Researcher: A tryptophan sits among the helices at this site on bacterial L-2-amino-thiazoline-4-carboxylic acid hydrolase. The target sequence is MNEEELASRHIWVPKVRAAVKDRALWLLYLYRSFSEILPAQEVEARMRAAIRQFGARKGRNDAAGFNADKWADNHRNKGSADVFDSNQVRGTGHYEQQMQICPLVDLWREEGCSAVEVSLLCDIAMEGDRGRAEYHGLKMELPATLADGASCCRLIVTDPTA

The starting minibinder, 63 residues long, is SKSLIEKVLDYLLDAILFDLMEDFVAEIINKGHSESSIRAIVEDFIEKNKGTPVAKELEKILK

Co-folded model of the target and the binder:
Amino acid sequence: MNEEELASRHIWVPKVRAAVKDRALWLLYLYRSFSEILPAQEVEARMRAAIRQFGARKGRNDAAGFNADKWADNHRNKGSADVFDSNQVRGTGHYEQQMQICPLVDLWREEGCSAVEVSLLCDIAMEGDRGRAEYHGLKMELPATLADGASCCRLIVTDPTA
Amino acid sequence: SKSLIEKVLDYLLDAILFDLMEDFVAEIINKGHSESSIRAIVEDFIEKNKGTPVAKELEKILK
Repeated sequence: MNEEELASRHIWVPKVRAAVKDRALWLLYLYRSFSEILPAQEVEARMRAAIRQFGARKGRNDAAGFNADKWADNHRNKGSADVFDSNQVRGTGHYEQQMQICPLVDLWREEGCSAVEVSLLCDIAMEGDRGRAEYHGLKMELPATLADGASCCRLIVTDPTA
Repeated sequence: SKSLIEKVLDYLLDAILFDLMEDFVAEIINKGHSESSIRAIVEDFIEKNKGTPVAKELEKILK
């Protein structure tokens, strides 16, 4: 990476992290607002459905034949790998991203959310990735998250079996 | 004063525009490492999107 690229990243990474934090704040306020008038389980279910649909919409705009390998390329090419400080592990039909920073979790902790609330909001937000994976027929697993105290979020994407 | 990349990103990273302009932001992030490359990327977008409100606002930023 040359000096210009490093200077550019010094500028854009914090700005994109701030934009991701704005989304986290909207998610928190919508959750709390509706929880004042609806049972918590209903609020959670409706939010998961909405964000899963958002994920499917992103899936519709993905390149033809979108798979685990293209998911890995997209994570890097969209800048998310720098924003989430991700390690990427690529195999045949198999991909794992290990996100060491999550601006969403950071925002919720800064706002004083409880550990239970952070864990719930993180899992609701992951419905976006679940919806994207479902659209393409990909398997997604999330065996560890920063929200639940792990050292990174482990998101695993696997191509369908032939 | 703000650099060109800061001016462009400050405009594009509003939550609504970011969702609509995600691919354009990604191009700037990946290729826009100098003022000349940012300017070239933005000028190409303006030409392809003449007459849109986004293109008009970006023209102002380039000046």

How do they meet?

Modeller: All structures and outcomes here are computed predictions, not measurements. The binder's Leu9, on helix 1, and Ile29, on helix 2, rest against that tryptophan, the target's Trp12. Helix 1 also covers target Ile11, Lys15 and Val16, while acidic residues on helix 2 pair with target Arg23, Lys58 and Lys78. Each mutant is compared with the parent, meaning the best design so far.

Researcher: What do I5V and H33D do together?

Modeller: They make a much poorer predicted binder, with no reliable placement on the target. In the parent, Ile5 touches target Ile11, and the loop residue His33 lies against target Glu4 and Glu5. Valine has less reach, and aspartate may repel those glutamates, but the two effects cannot be separated.

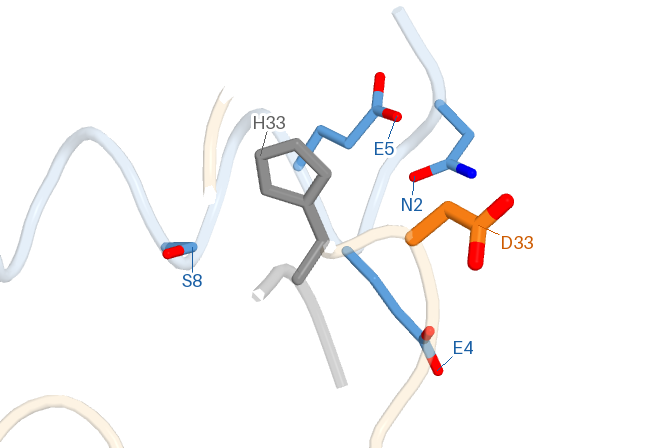
H33D near target Glu4, Glu5 and Ser8, with the old side chain gray, the new one orange and target residues blue. Each close-up shows one of several predicted models, with close polar atoms joined by dashes; the text goes by what most predictions agree on, which may be fewer bonds.

Researcher: And D10Y with I29M?

Modeller: This mutant is expected to be a far weaker binder. Tyrosine cannot keep Asp10's salt bridge to target Lys15, and methionine is floppier than the isoleucine against target Trp12. Either might explain why the complex becomes uncertain.

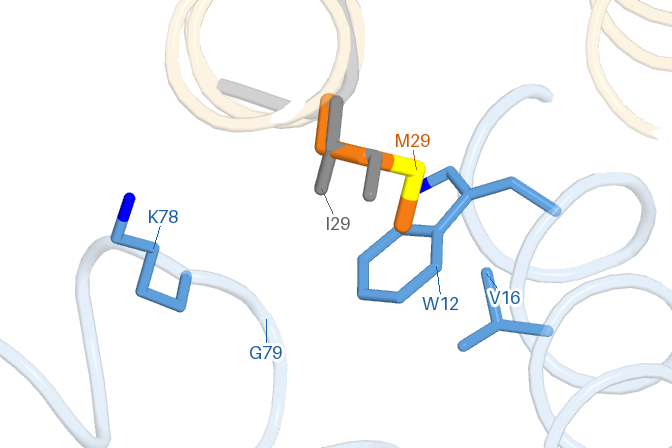
I29M laid onto the parent's pose, near target Trp12, Val16 and Lys78.

Researcher: What about H33I alone?

Modeller: It is a poorer predicted binder, and its position is unresolved. The target's Glu4 and Glu5 probably prefer a polar histidine beside them to a purely hydrocarbon side chain.

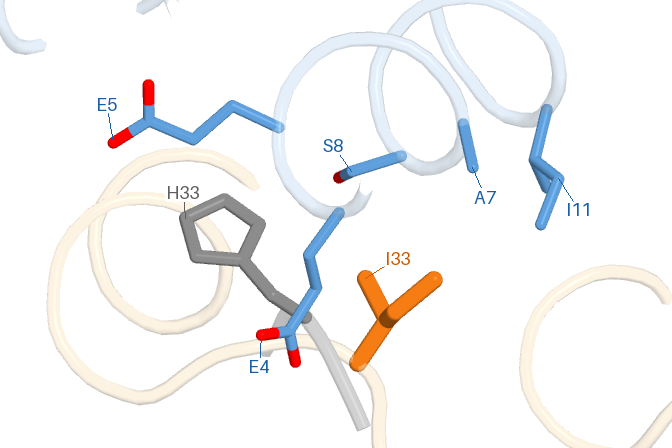
H33I beside target Glu4, Glu5 and Ser8.

Researcher: How do S3T, L13T and E22S fare?

Modeller: The result is a much poorer predicted binder that finds no dependable fit. The binder's Ser3 only grazes target Ile11, but Leu13 covers target Lys15 and Val16, and Glu22 pairs with target Lys58. Giving up both nonpolar surface and a charge pair is a plausible cause.

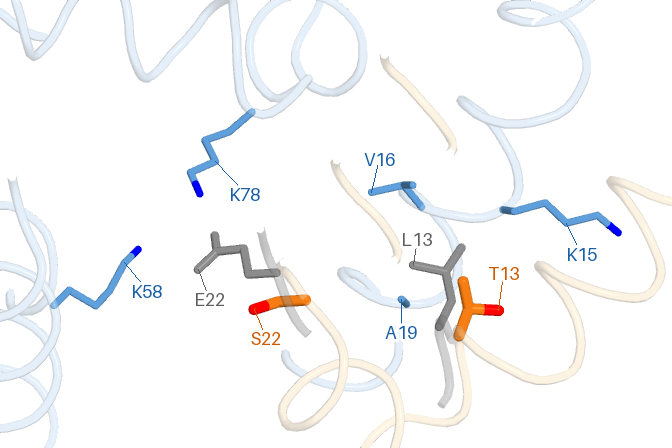
L13T and E22S with target Lys15, Val16, Lys58 and Lys78.

Researcher: What happens with L9Y and L13Y?

Modeller: The mutant is expected to be a weaker binder. Both leucines fit against the target helix carrying Trp12, Lys15 and Val16. Tyrosines may be too bulky or polar there, though the geometry is too uncertain to tell.

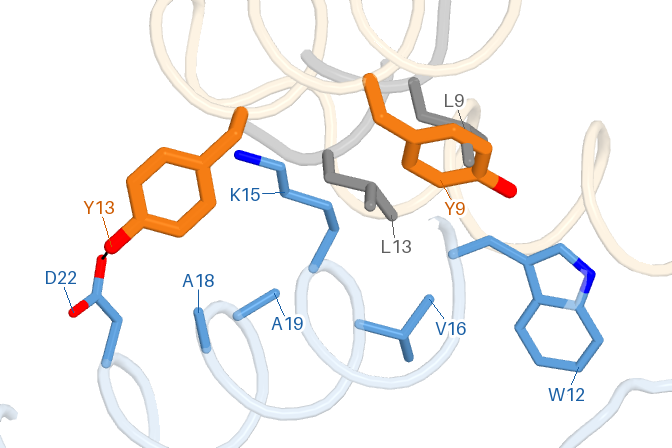
L9Y and L13Y near target Trp12, Lys15, Val16 and Ala19.

Researcher: And D10E, I29M and S34Y?

Modeller: That is a far poorer predicted binder, without a trustworthy arrangement. Glutamate keeps the charge facing target Lys15 but lengthens its reach, and tyrosine adds bulk where Ser34 just brushes target Glu4. Methionine again replaces the isoleucine on target Trp12, which makes it a suspect without isolating it.

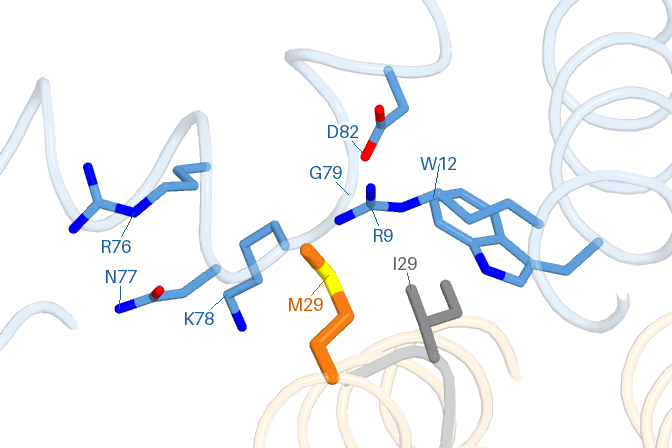
I29M superimposed on the parent's pose, near target Trp12, Asn77 and Asp82.

Researcher: What comes of F18Y with I29K?

Modeller: This is a better predicted binder, and it becomes the parent. Lys29 still lies against target Trp12, also touches Asn77 and Gly79, and forms a salt bridge with Asp82. Lysine seems suited here because its hydrocarbon stem can cover a ring while its charged tip reaches an acid. Tyr18, also on helix 2, trades phenylalanine's contact with target Arg23 for Ala19 and a hydrogen bond to Asp22. The binder shifts, and its Asp19 loses the bridge to target Arg23. Neither mutation can take sole credit.

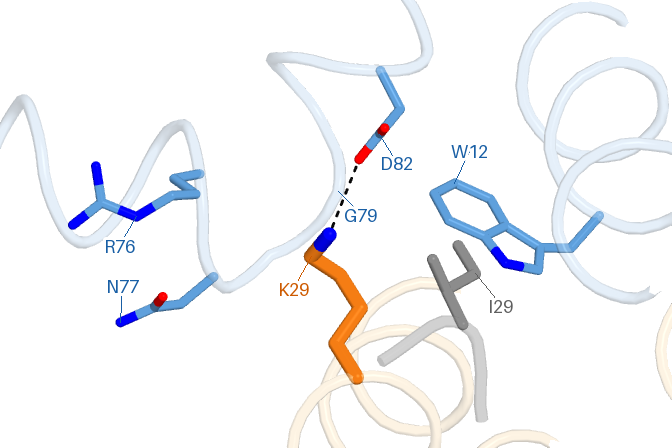
I29K with the old binder laid onto the new pose, near target Trp12, Asn77, Gly79 and Asp82.

Researcher: What does E6A do to this parent?

Modeller: It gives a poorer predicted binder. Glu6, on helix 1, leans on target Ile11 and pairs with Lys15, whereas alanine scarcely reaches either. Both length and charge probably contribute.

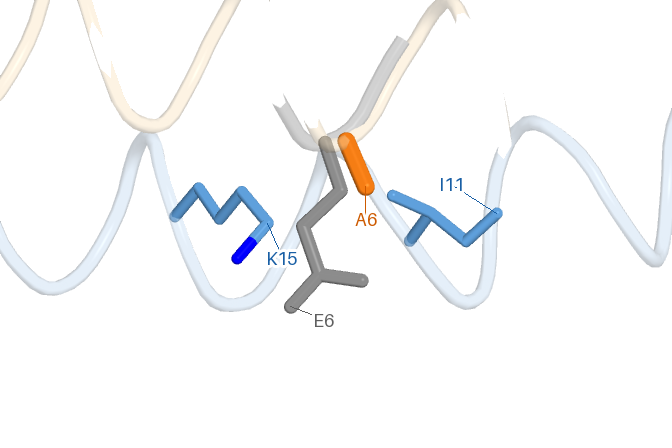
E6A beside target Ile11 and Lys15.

Researcher: And Y18M with V25I?

Modeller: The pair is expected to make a weaker binder. Met18 holds no lasting contact where tyrosine meets target Ala19 and Asp22, while Ile25, on helix 2, touches target Trp12 as valine does. The binder's Glu6 also loses its bridge to target Lys15. The contacts cast more suspicion on Y18M.

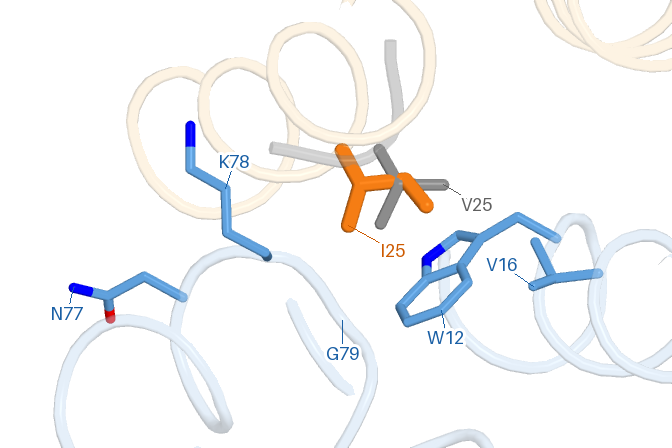
V25I near target Trp12, Val16 and Lys78.

Researcher: How about A26S and H33F?

Modeller: A much poorer predicted binder results, with no settled placement. The parent's Ala26 sits against target Lys78, and its His33 hydrogen bonds to target Ser8. Phenylalanine keeps a ring but cannot make that bond, a possible cause, though serine may contribute.

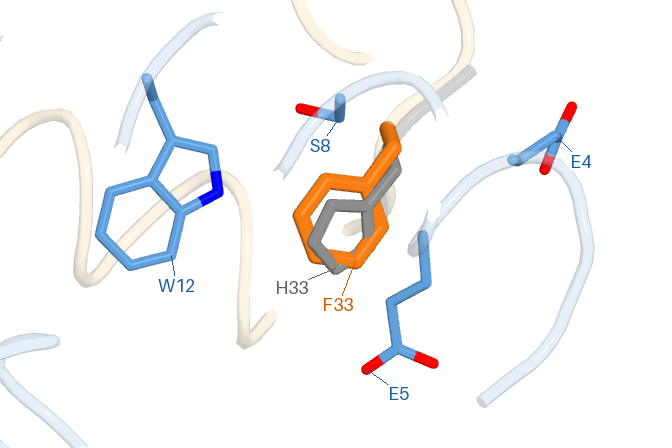
H33F among target Glu4, Glu5, Ser8 and Trp12.

Researcher: What of E22L, A26K and I28Q?

Modeller: This mutant is expected to be a much weaker binder, and its contacts cannot be read reliably. In the parent, Glu22 and Ala26 both touch target Lys78, so removing an acid and adding a lysine may cause repulsion. Ile28 hardly meets target Ser8.

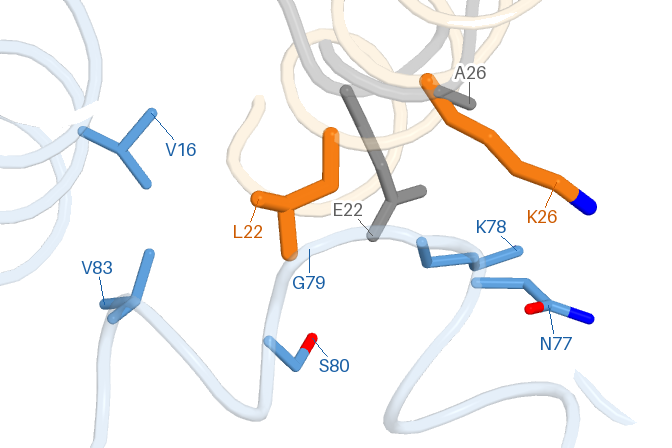
E22L and A26K around target Asn77, Lys78 and Gly79.

Researcher: And Y18M by itself?

Modeller: It is a far poorer predicted binder, with no clear docking position. This parent apparently depends on the tyrosine's ring against target Ala19, its hydrogen bond to Asp22, or both. The milder loss alongside V25I suggests that isoleucine partly compensates.

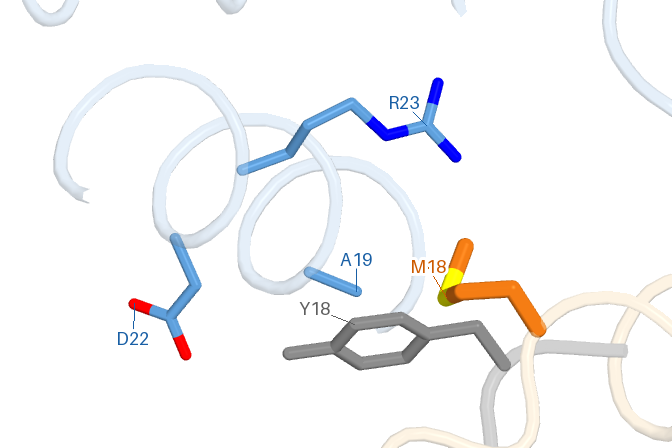
Y18M near target Ala19, Asp22 and Arg23.

Researcher: What do E6I, K29W and H33N give?

Modeller: They give a much poorer predicted binder whose orientation is in doubt. The charges that pair with target Lys15 and Asp82 both disappear, and asparagine may not reproduce histidine's bond to target Ser8. Any of these could matter.

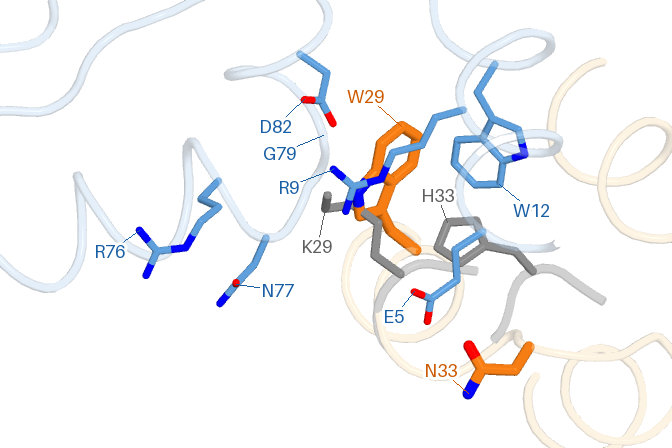
K29W and H33N with target Glu5, Trp12, Asn77 and Asp82.

Researcher: How do A15S, I16F and K29I compare?

Modeller: That combination is expected to be a weaker binder. Ser15 skims target Asp22 and Phe16, in a loop, gains packing against target Trp26, but Ile29 keeps only target Trp12 and drops the Asp82 bridge. The binder shifts, and its Glu6 parts from target Lys15. The added packing seems not to repay the lost charge pairs.

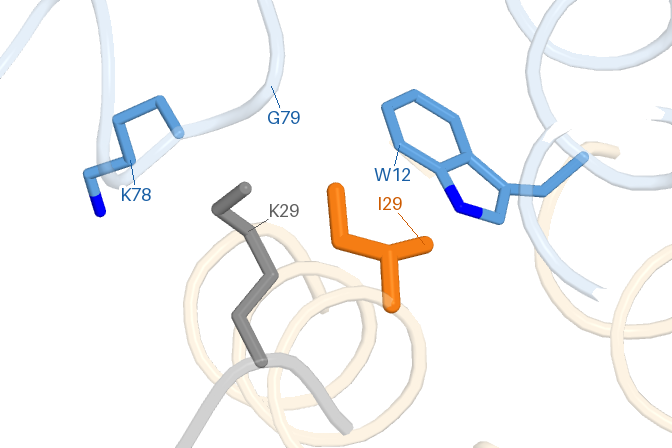
K29I with the old binder laid onto the new pose, near target Trp12, Lys78 and Gly79.

Researcher: And E6D with L13E?

Modeller: This is a far poorer predicted binder, lacking a credible pose. Aspartate may be too short to match Glu6's contacts with target Ile11 and Lys15, and glutamate puts a charge where Leu13 covers the target's nonpolar Ala18 and Ala19.

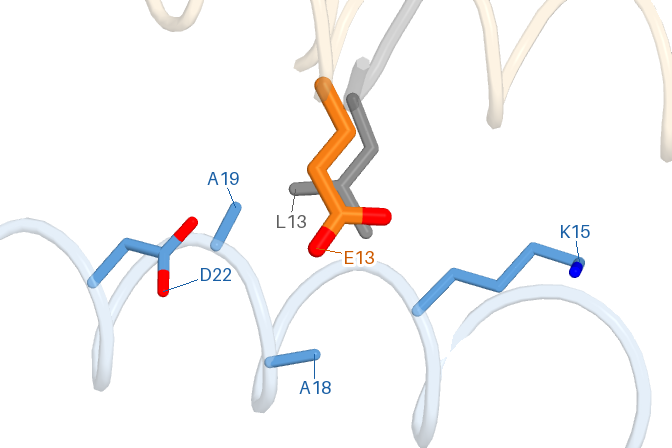
L13E near target Lys15, Ala18, Ala19 and Asp22.

Researcher: What about I5L, L9I and A26S?

Modeller: The mutant is expected to be a stronger binder, and all three mutations carry forward. Leu5 touches target Ser8 and Ile11, where isoleucine touches Ile11 and Trp12. Ile9 keeps leucine's partners, target Trp12 and Lys15, and Ser26 leaves target Lys78 and only brushes Asn77. The binder's Leu13 returns to target Lys15 and Val16, while Tyr18 loses its hydrogen bond to target Asp22. Altered branching may seat helix 1 more snugly, but no single mutation is isolated.

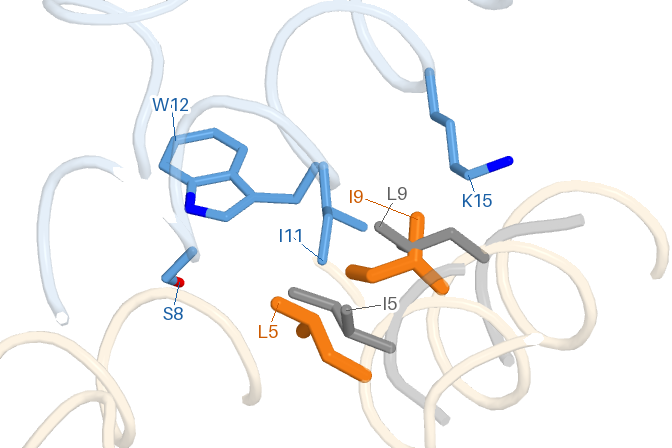
I5L and L9I against target Ser8, Ile11, Trp12 and Lys15.

Researcher: What follows from I9L and E22P?

Modeller: They make a much poorer predicted binder that cannot be placed with confidence. Leucine at position 9 already fits against target Trp12 in earlier parents, so proline is the likelier cause. It replaces a glutamate that touches target Lys78 and, lacking a backbone amide hydrogen, may distort helix 2.

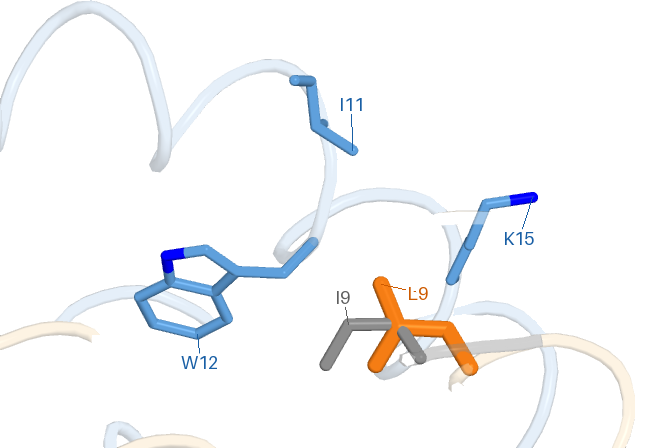
I9L beside target Ile11, Trp12 and Lys15.

Researcher: And V25I by itself?

Modeller: It is a better predicted binder and becomes the parent. Both side chains rest on target Trp12, so the contacts alone do not explain the gain. Isoleucine's extra carbon may fill the space beside the ring more completely.

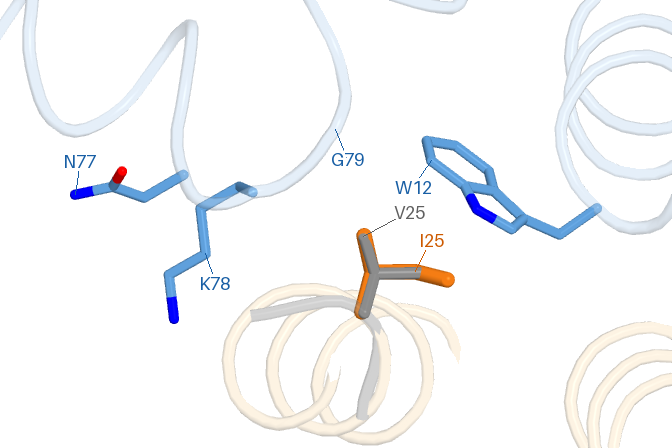
V25I near target Trp12, Asn77, Lys78 and Gly79.

Researcher: Which design comes out best overall?

Modeller: That one, a far better predicted binder than the start, with a confidently modelled interface. It carries I5L, L9I, F18Y, V25I, A26S and I29K, and its sequence is SKSLLEKVIDYLLDAILYDLMEDFISEIKNKGHSESSIRAIVEDFIEKNKGTPVAKELEKILK

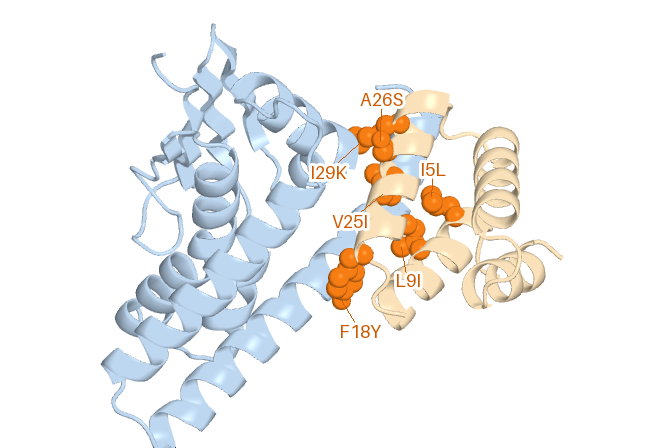
The final complex, with the target pale blue, the binder pale orange and side chains that differ from the start as orange spheres.

Researcher: So what does this target want from a binder?

Modeller: The predictions favor aliphatic side chains along the target's Ile11, Trp12, Lys15 and Val16, supplied by the binder's Leu5, Ile9, Leu13, Met21 and Ile25. Around that core they favor complementary charges: Glu6 and Asp10 for target Lys15, Asp23 for target Lys78, and Lys29 for target Asp82. His33 offers a polar ring to target Glu4, Glu5 and Ser8. Tyr18 matters in an intermediate parent, though it is not among the final contacts.

They disfavor trimming Glu6 to alanine, or putting isoleucine at position 33 or methionine at 18. Combined mutations also argue, less firmly, against tyrosines at 9 and 13, polar residues at 13, losing the charge at 29, adding positive charge near target Lys78, and proline within helix 2.